Student: The target is a YcxB-like C-terminal domain-containing protein from Streptococcus, with this sequence: MQDLESTFTFEEDHVTVTTKRGTLTLNYEDITDIYETKYDIFMMTGKNFGNPFVKKDLTEEEIQFIRSLKHKK

The starting design is a minibinder of 74 residues: PRSYRWYKELYEKLEKEVKEGKITAKEALEIFSKFFAEDAPPAKVFKDEKGNLVIIKKQYDVVKDENELIALFN

The two are predicted to dock like this:
Amino acid sequence: MQDLESTFTFEEDHVTVTTKRGTLTLNYEDITDIYETKYDIFMMTGKNFGNPFVKKDLTEEEIQFIRSLKHKK
Amino acid sequence: PRSYRWYKELYEKLEKEVKEGKITAKEALEIFSKFFAEDAPPAKVFKDEKGNLVIIKKQYDVVKDENELIALFN
Repeated sequence: MQDLESTFTFEEDHVTVTTKRGTLTLNYEDITDIYETKYDIFMMTGKNFGNPFVKKDLTEEEIQFIRSLKHKK
Repeated sequence: PRSYRWYKELYEKLEKEVKEGKITAKEALEIFSKFFAEDAPPAKVFKDEKGNLVIIKKQYDVVKDENELIALFN
């Protein structure tokens, strides 16, 4: 079992990503896109980099919140 | 759950099929996304004391390798 666990905390103008190795700040203005499939919602932070969140783990309200991040630029 | 190498091979196949026009980038992402959703352990989702949405997820982060990227089909 890998010991990689990431905590995403969605604050007012940024997401804080915390692992055992440290903390990274992702400003909402730096989100390049929000992609969505039937199964996942992807928060893109680079041309080819994204953070997938599995939709079945989220309420519709939480999914809509993540969708809204696309427009906070 | 499926290995990193399995996902790399899937990605390369899907990328080729998109370049050849056999499938769209959206179709390729949907295929990739389905397997990831099957393999990912359930996330822990809650609000902290300040009301911030918190998502804790484990393993199979598809962006762990510097050369492996999700949603590359656009």

How does it sit on the target?

Tutor: All structures and outcomes here are computed rather than measured, with each change judged by how a prediction model scores the interface. The binder's second strand pairs with a target strand, making backbone hydrogen bonds from L53, I55 and K57 to target F10, F8 and S6. Its second helix lies across target T37, Y39, F42, P52 and V54, with binder S33 hydrogen-bonded to target T37 and D40. The third helix and the tail touch target F49 and Y35. Each mutant is made from, and compared with, the best design so far, which we call the template.

Student: What does K64S do in the binder's third helix?

Tutor: The modelled interface is essentially unchanged. Neither lysine nor serine keeps in contact with the target, so the long, charged side chain seems dispensable.

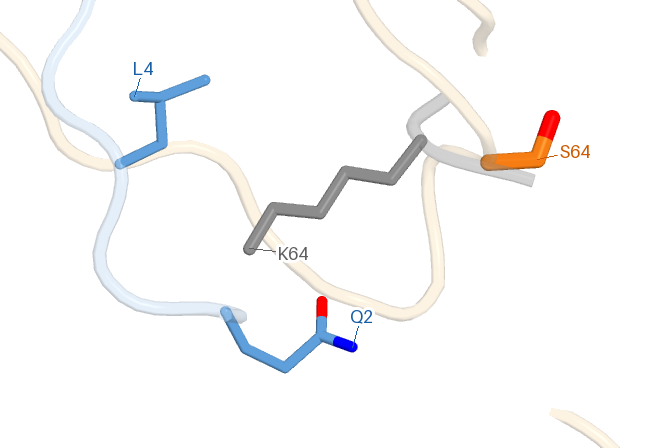
K64S near target Q2 and L4, with the old side chain in gray, the new one in orange and target residues in blue. Throughout, dashed lines are the polar contacts of just the one model drawn; the text counts only contacts that most of the models share.

Student: And A71G, further along that helix?

Tutor: It scores about level with the template. Alanine has no lasting target contact, and glycine only grazes target N48, so losing the methyl group changes little.

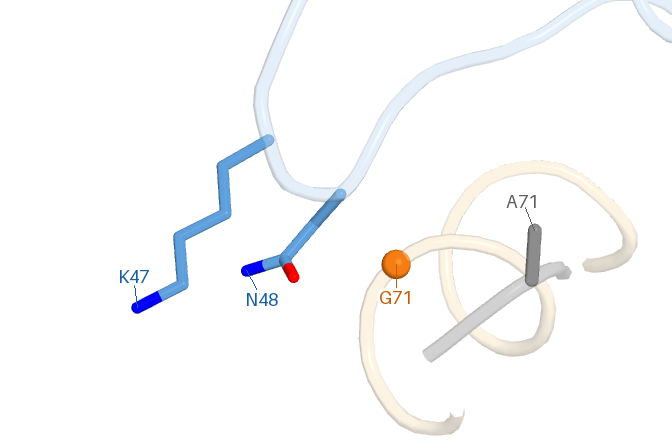
A71G near target K47 and N48, with the old binder laid onto the new pose.

Student: What about N52T in the second strand?

Tutor: It makes no appreciable difference. Threonine rests against target T9, F10 and E11 just as asparagine does, and either small polar residue appears to serve.

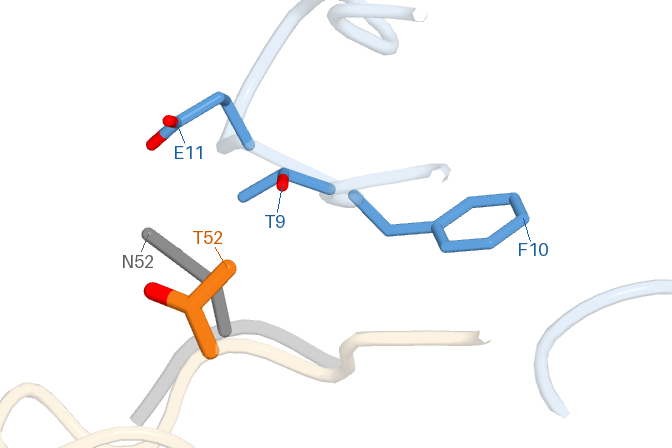
N52T beside target T9, F10 and E11.

Student: How does I56N, on the same strand, fare?

Tutor: The modelled interface holds steady. Isoleucine lies against target E5 and T7, whereas asparagine hydrogen-bonds to T7, and binder A71 picks up contact with target N48. This face of the target strand is polar, which may let a hydrogen bond stand in for packing. The starting design is still the template.

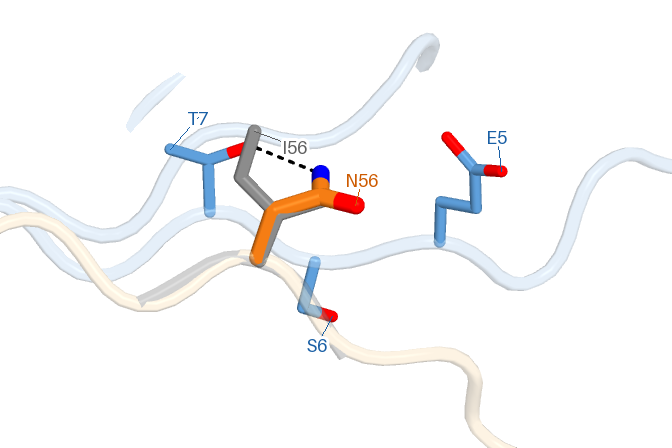
I56N beside target E5, S6 and T7.

Student: What happens with E66Q in the third helix?

Tutor: The modelled interface improves, and this mutant becomes the template. Glutamate only brushes target F49, but glutamine hydrogen-bonds to target D40 and rests on F42. A likely reason is that an acid is repelled by D40, while a neutral amide of similar size can donate a hydrogen bond to it.

Other contacts shift too. Binder A37 gains a backbone hydrogen bond to target K56, binder N67 bonds to the backbone of target G50, and binder I70 meets target Y35. Binder S33 gives up its bond to D40 and its contact with F42, the same target residues that the glutamine now engages.

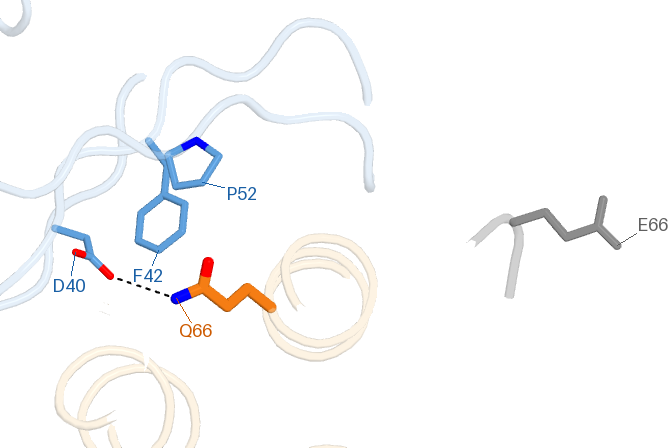
E66Q with target D40, F42 and P52, the old binder superposed on the new pose.

Student: And if that glutamine is replaced, in Q66G?

Tutor: The mutant is inferior by the score, so Q66 stays. Glycine has no side chain to reach target D40 or F42. Binder S33 recovers its hydrogen bond to D40, though it stops packing there, and this apparently does not compensate. Glycine may also weaken the helix.

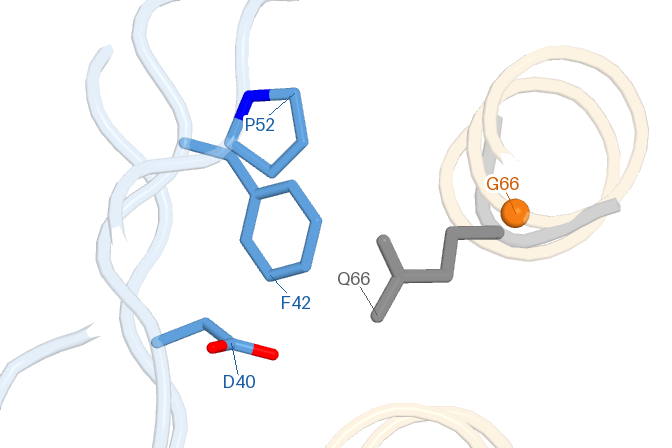
Q66G with target D40, F42 and P52.

Student: What does K47R do in the first strand?

Tutor: The score hardly moves, and the template is kept. Neither basic residue engages the target consistently. A hydrogen bond from binder E30 to the backbone of target K38 disappears at no evident cost.

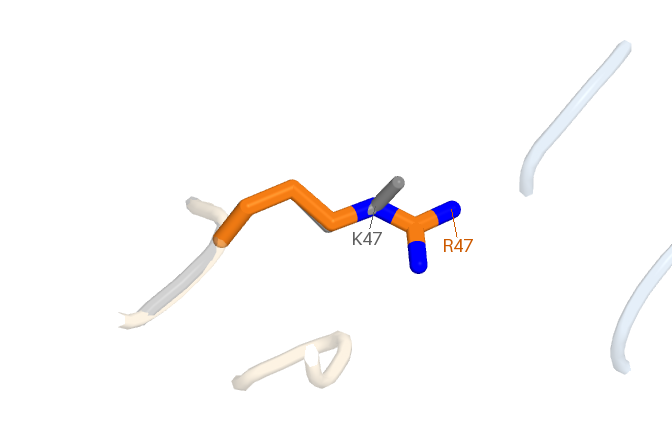
K47R, with no target residue near enough to be drawn.

Student: How about K57A in the second strand?

Tutor: It comes out about even with the template and is not adopted. Lysine lies along target F8 and F53 and hydrogen-bonds to the backbone of target P52. Alanine loses all of that but keeps the backbone pairing with target S6, while binder I55 gains contact with target L58. This suggests that a side chain can look well engaged and still be replaceable.

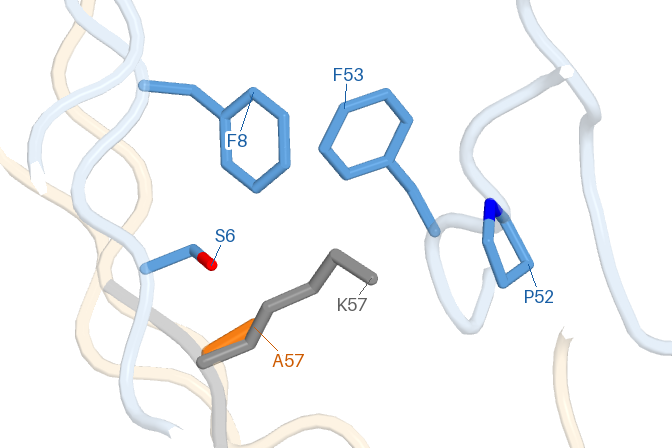
K57A with target S6, F8, P52 and F53.

Student: And Q59E, in the loop after that strand?

Tutor: The modelled interface is much the same. Both residues touch target L4 and pair with it through the backbone, an interaction that needs no particular side-chain charge.

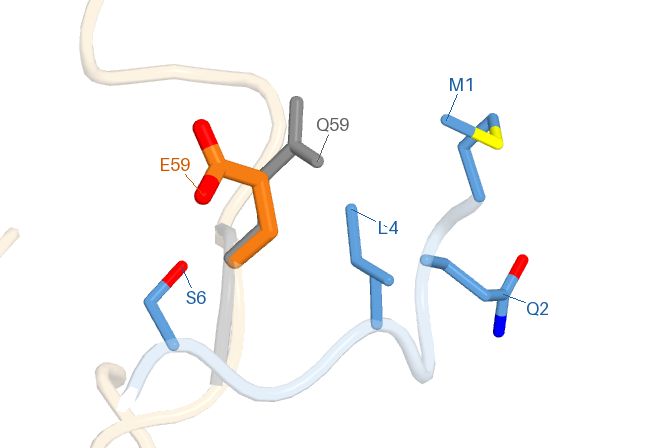
Q59E near target M1, Q2, L4 and S6.

Student: What comes of N67L in the third helix?

Tutor: This mutant is superior by the score, so the template now carries both E66Q and N67L. Asparagine sits against target N48, F49 and G50, with a hydrogen bond to the G50 backbone. Leucine gives up that bond, stays against G50 and reaches target M44, while binder E68 gains a hydrogen bond to target N48. Nonpolar packing on the methionine plausibly outweighs the lost bond, perhaps helped by the new one next door.

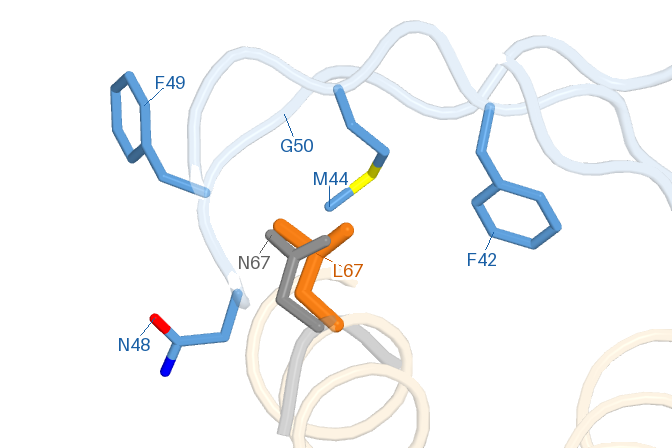
N67L with target F42, M44, N48, F49 and G50.

Student: Back in the second strand, what does K57T do?

Tutor: The modelled interface deteriorates. Threonine keeps the pairing with target S6 and the contact with F53, but loses target F8 and the bond to P52. Those losses alone do not explain the result, since alanine loses them too without a penalty. Threonine's branched, polar side chain may fit poorly here, or the change of template may matter.

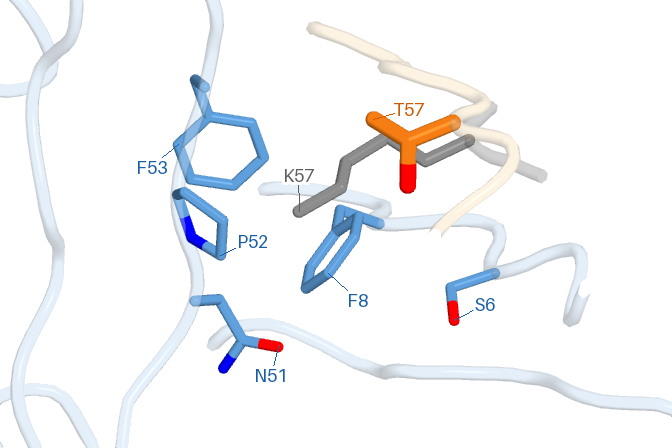
K57T with target S6, F8, N51, P52 and F53.

Student: And its neighbour, K58M?

Tutor: That is far inferior by the score. Lysine only skims target L4 and E5, and methionine makes no stable contact, so the contacts do not account for so large a drop. The positive charge might be useful near the acidic E5, but that is conjecture.

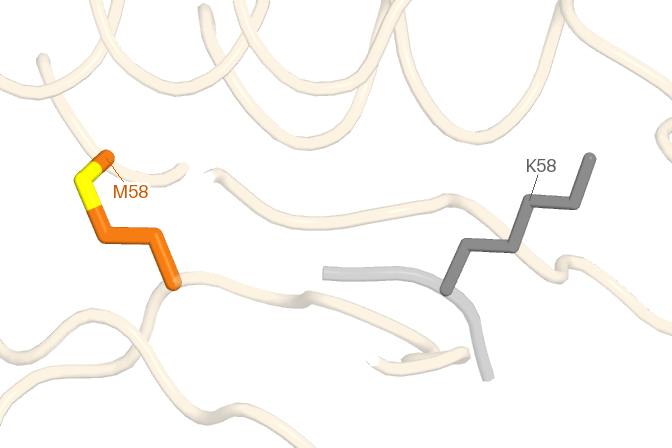
K58M, with the old binder laid onto the new pose and no target residue close enough to be drawn.

Student: What about an aromatic ring in the third helix, with L67F?

Tutor: The modelled interface worsens, and leucine stays. Phenylalanine keeps target M44 and G50 and adds F42, N48, F49, N51 and P52. However, binder F36 loses target P52, and binder E68 loses its bond to target N48. The ring seems to gain its contacts by displacing others, so touching more of the target need not mean a better fit.

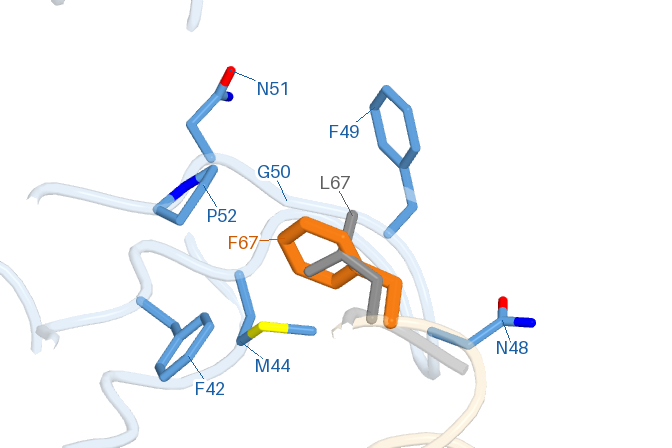
L67F among target F42, M44, N48, F49, G50, N51 and P52.

Student: How does L53M do in the second strand?

Tutor: It roughly ties with the template, which stands. Methionine preserves the backbone pairing with target F10 and the packing against F10, E62 and F65, and extends to target I66. Binder V45 meanwhile trades target L58 for E62. Either hydrophobic side chain appears to fill this spot adequately.

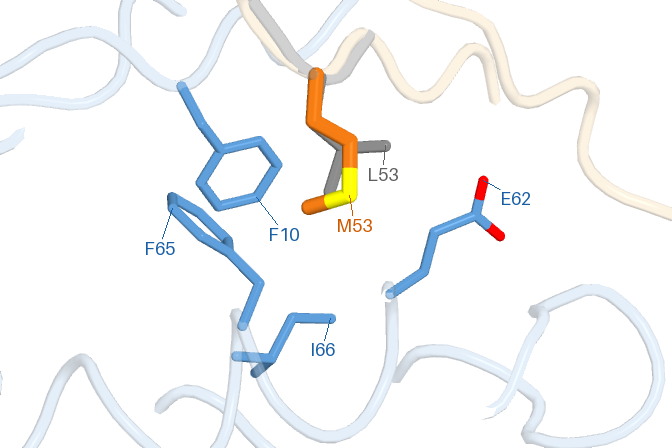
L53M with target F10, E62, F65 and I66.

Student: And E38Q in the second helix?

Tutor: There is no real change in the score. Both side chains only just reach target K56, so any attraction between the glutamate and that lysine probably contributes little.

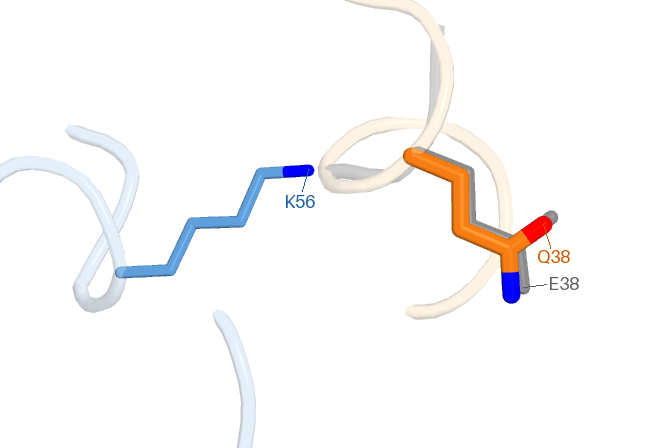
E38Q near target K56.

Student: What does L67A do in the third helix?

Tutor: The modelled interface deteriorates sharply. Alanine touches target N48 but loses M44 and G50, and the bond from binder E68 to target N48 goes as well. Taken together, the variants suggest a site selective for size and character: alanine is too short, asparagine too polar and phenylalanine too bulky, while leucine fits.

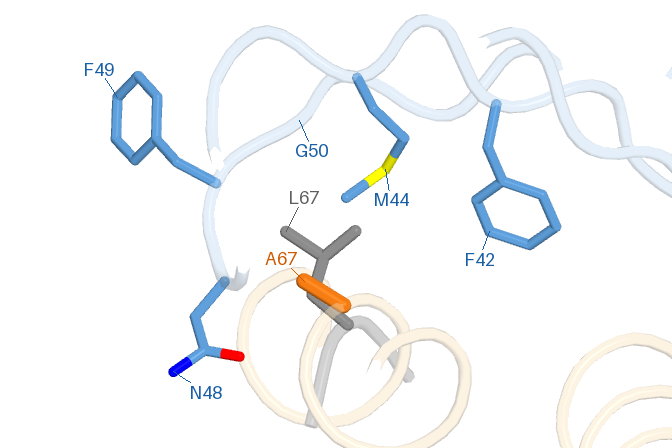
L67A with target F42, M44, N48, F49 and G50.

Student: What about D48N in the binder's first strand?

Tutor: The result is about the same as the template. Acid and amide alike make only glancing contact with target T9. Binder N52 loses its own contact with T9, with no apparent consequence.

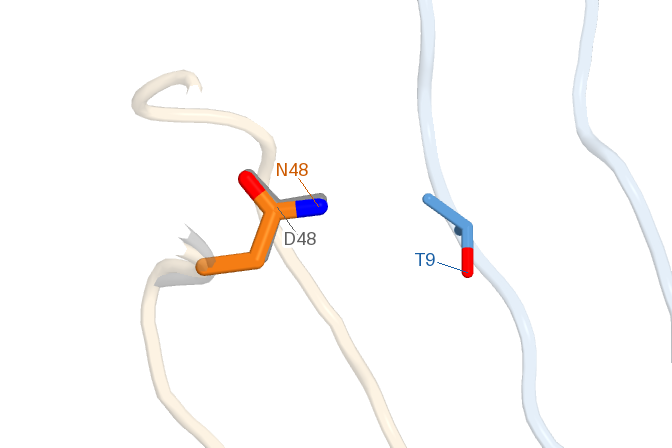
D48N near target T9.

Student: How does K34W turn out in the second helix?

Tutor: By the score it is inferior. Tryptophan lies against target Y39 as lysine does, and binder E30 gains contact with target K38, so the contacts offer no clear cause. A flexible, charged side chain may suit this target loop better than a large, rigid ring.

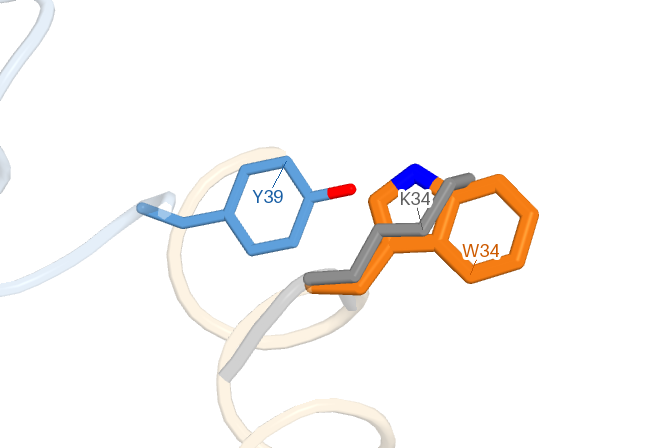
K34W beside target Y39.

Student: And F73E, in the binder's tail?

Tutor: The modelled interface deteriorates, so F73 is kept. Phenylalanine packs against target Y35, which glutamate hardly reaches. Replacing an aromatic partner with a charged group probably leaves that ring less well covered.

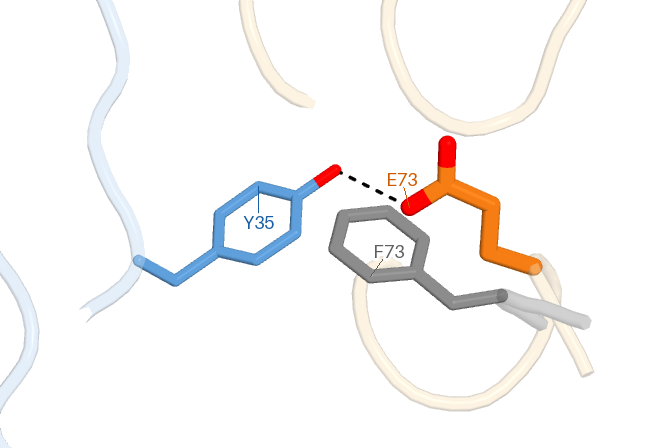
F73E beside target Y35.

Student: Which design is best overall?

Tutor: The template carrying E66Q and N67L. It is far superior to the starting design by the score, and its interface is predicted with confidence. Its sequence is: PRSYRWYKELYEKLEKEVKEGKITAKEALEIFSKFFAEDAPPAKVFKDEKGNLVIIKKQYDVVKDQLELIALFN

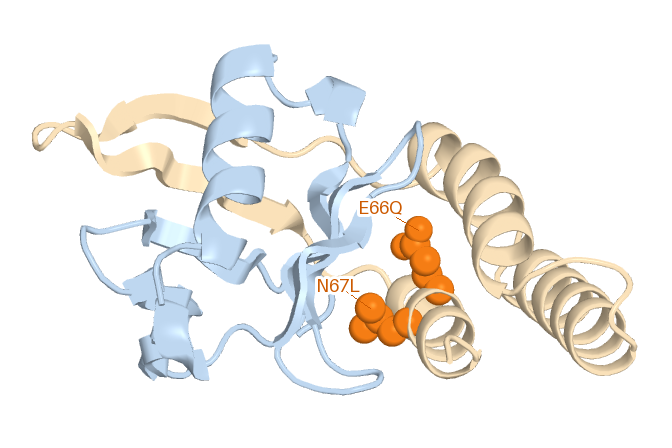
The whole final complex, with the target in pale blue, the binder in pale orange and the side chains changed by E66Q and N67L as orange spheres.

Student: So what does this target want from a binder?

Tutor: The predictions favor a paired strand together with helices that cover the neighbouring surface. Binder residues 53, 55, 57 and 59 make backbone bonds to target F10, F8, S6 and L4, with hydrophobic side chains at 53 and 55 against the target's phenylalanines. In the second helix, binder L29 covers target F42, and binder F36 covers target P52 and V54, although neither is varied here.

The gains come from the third helix. The predictions favor a neutral hydrogen-bond donor, glutamine, at binder position 66 facing target D40, and a medium-sized aliphatic residue, leucine, at 67 against target M44. They also favor keeping the binder's aromatic F73 against target Y35, and its lysines at 34 and especially 58. Binder positions 38, 47, 48, 52, 53, 56, 59, 64 and 71 tolerate the substitutions tried. The choices to avoid, by these predictions, are glutamate or glycine at 66, a small, polar or aromatic residue at 67, threonine at 57, methionine at 58, tryptophan at 34 and glutamate at 73.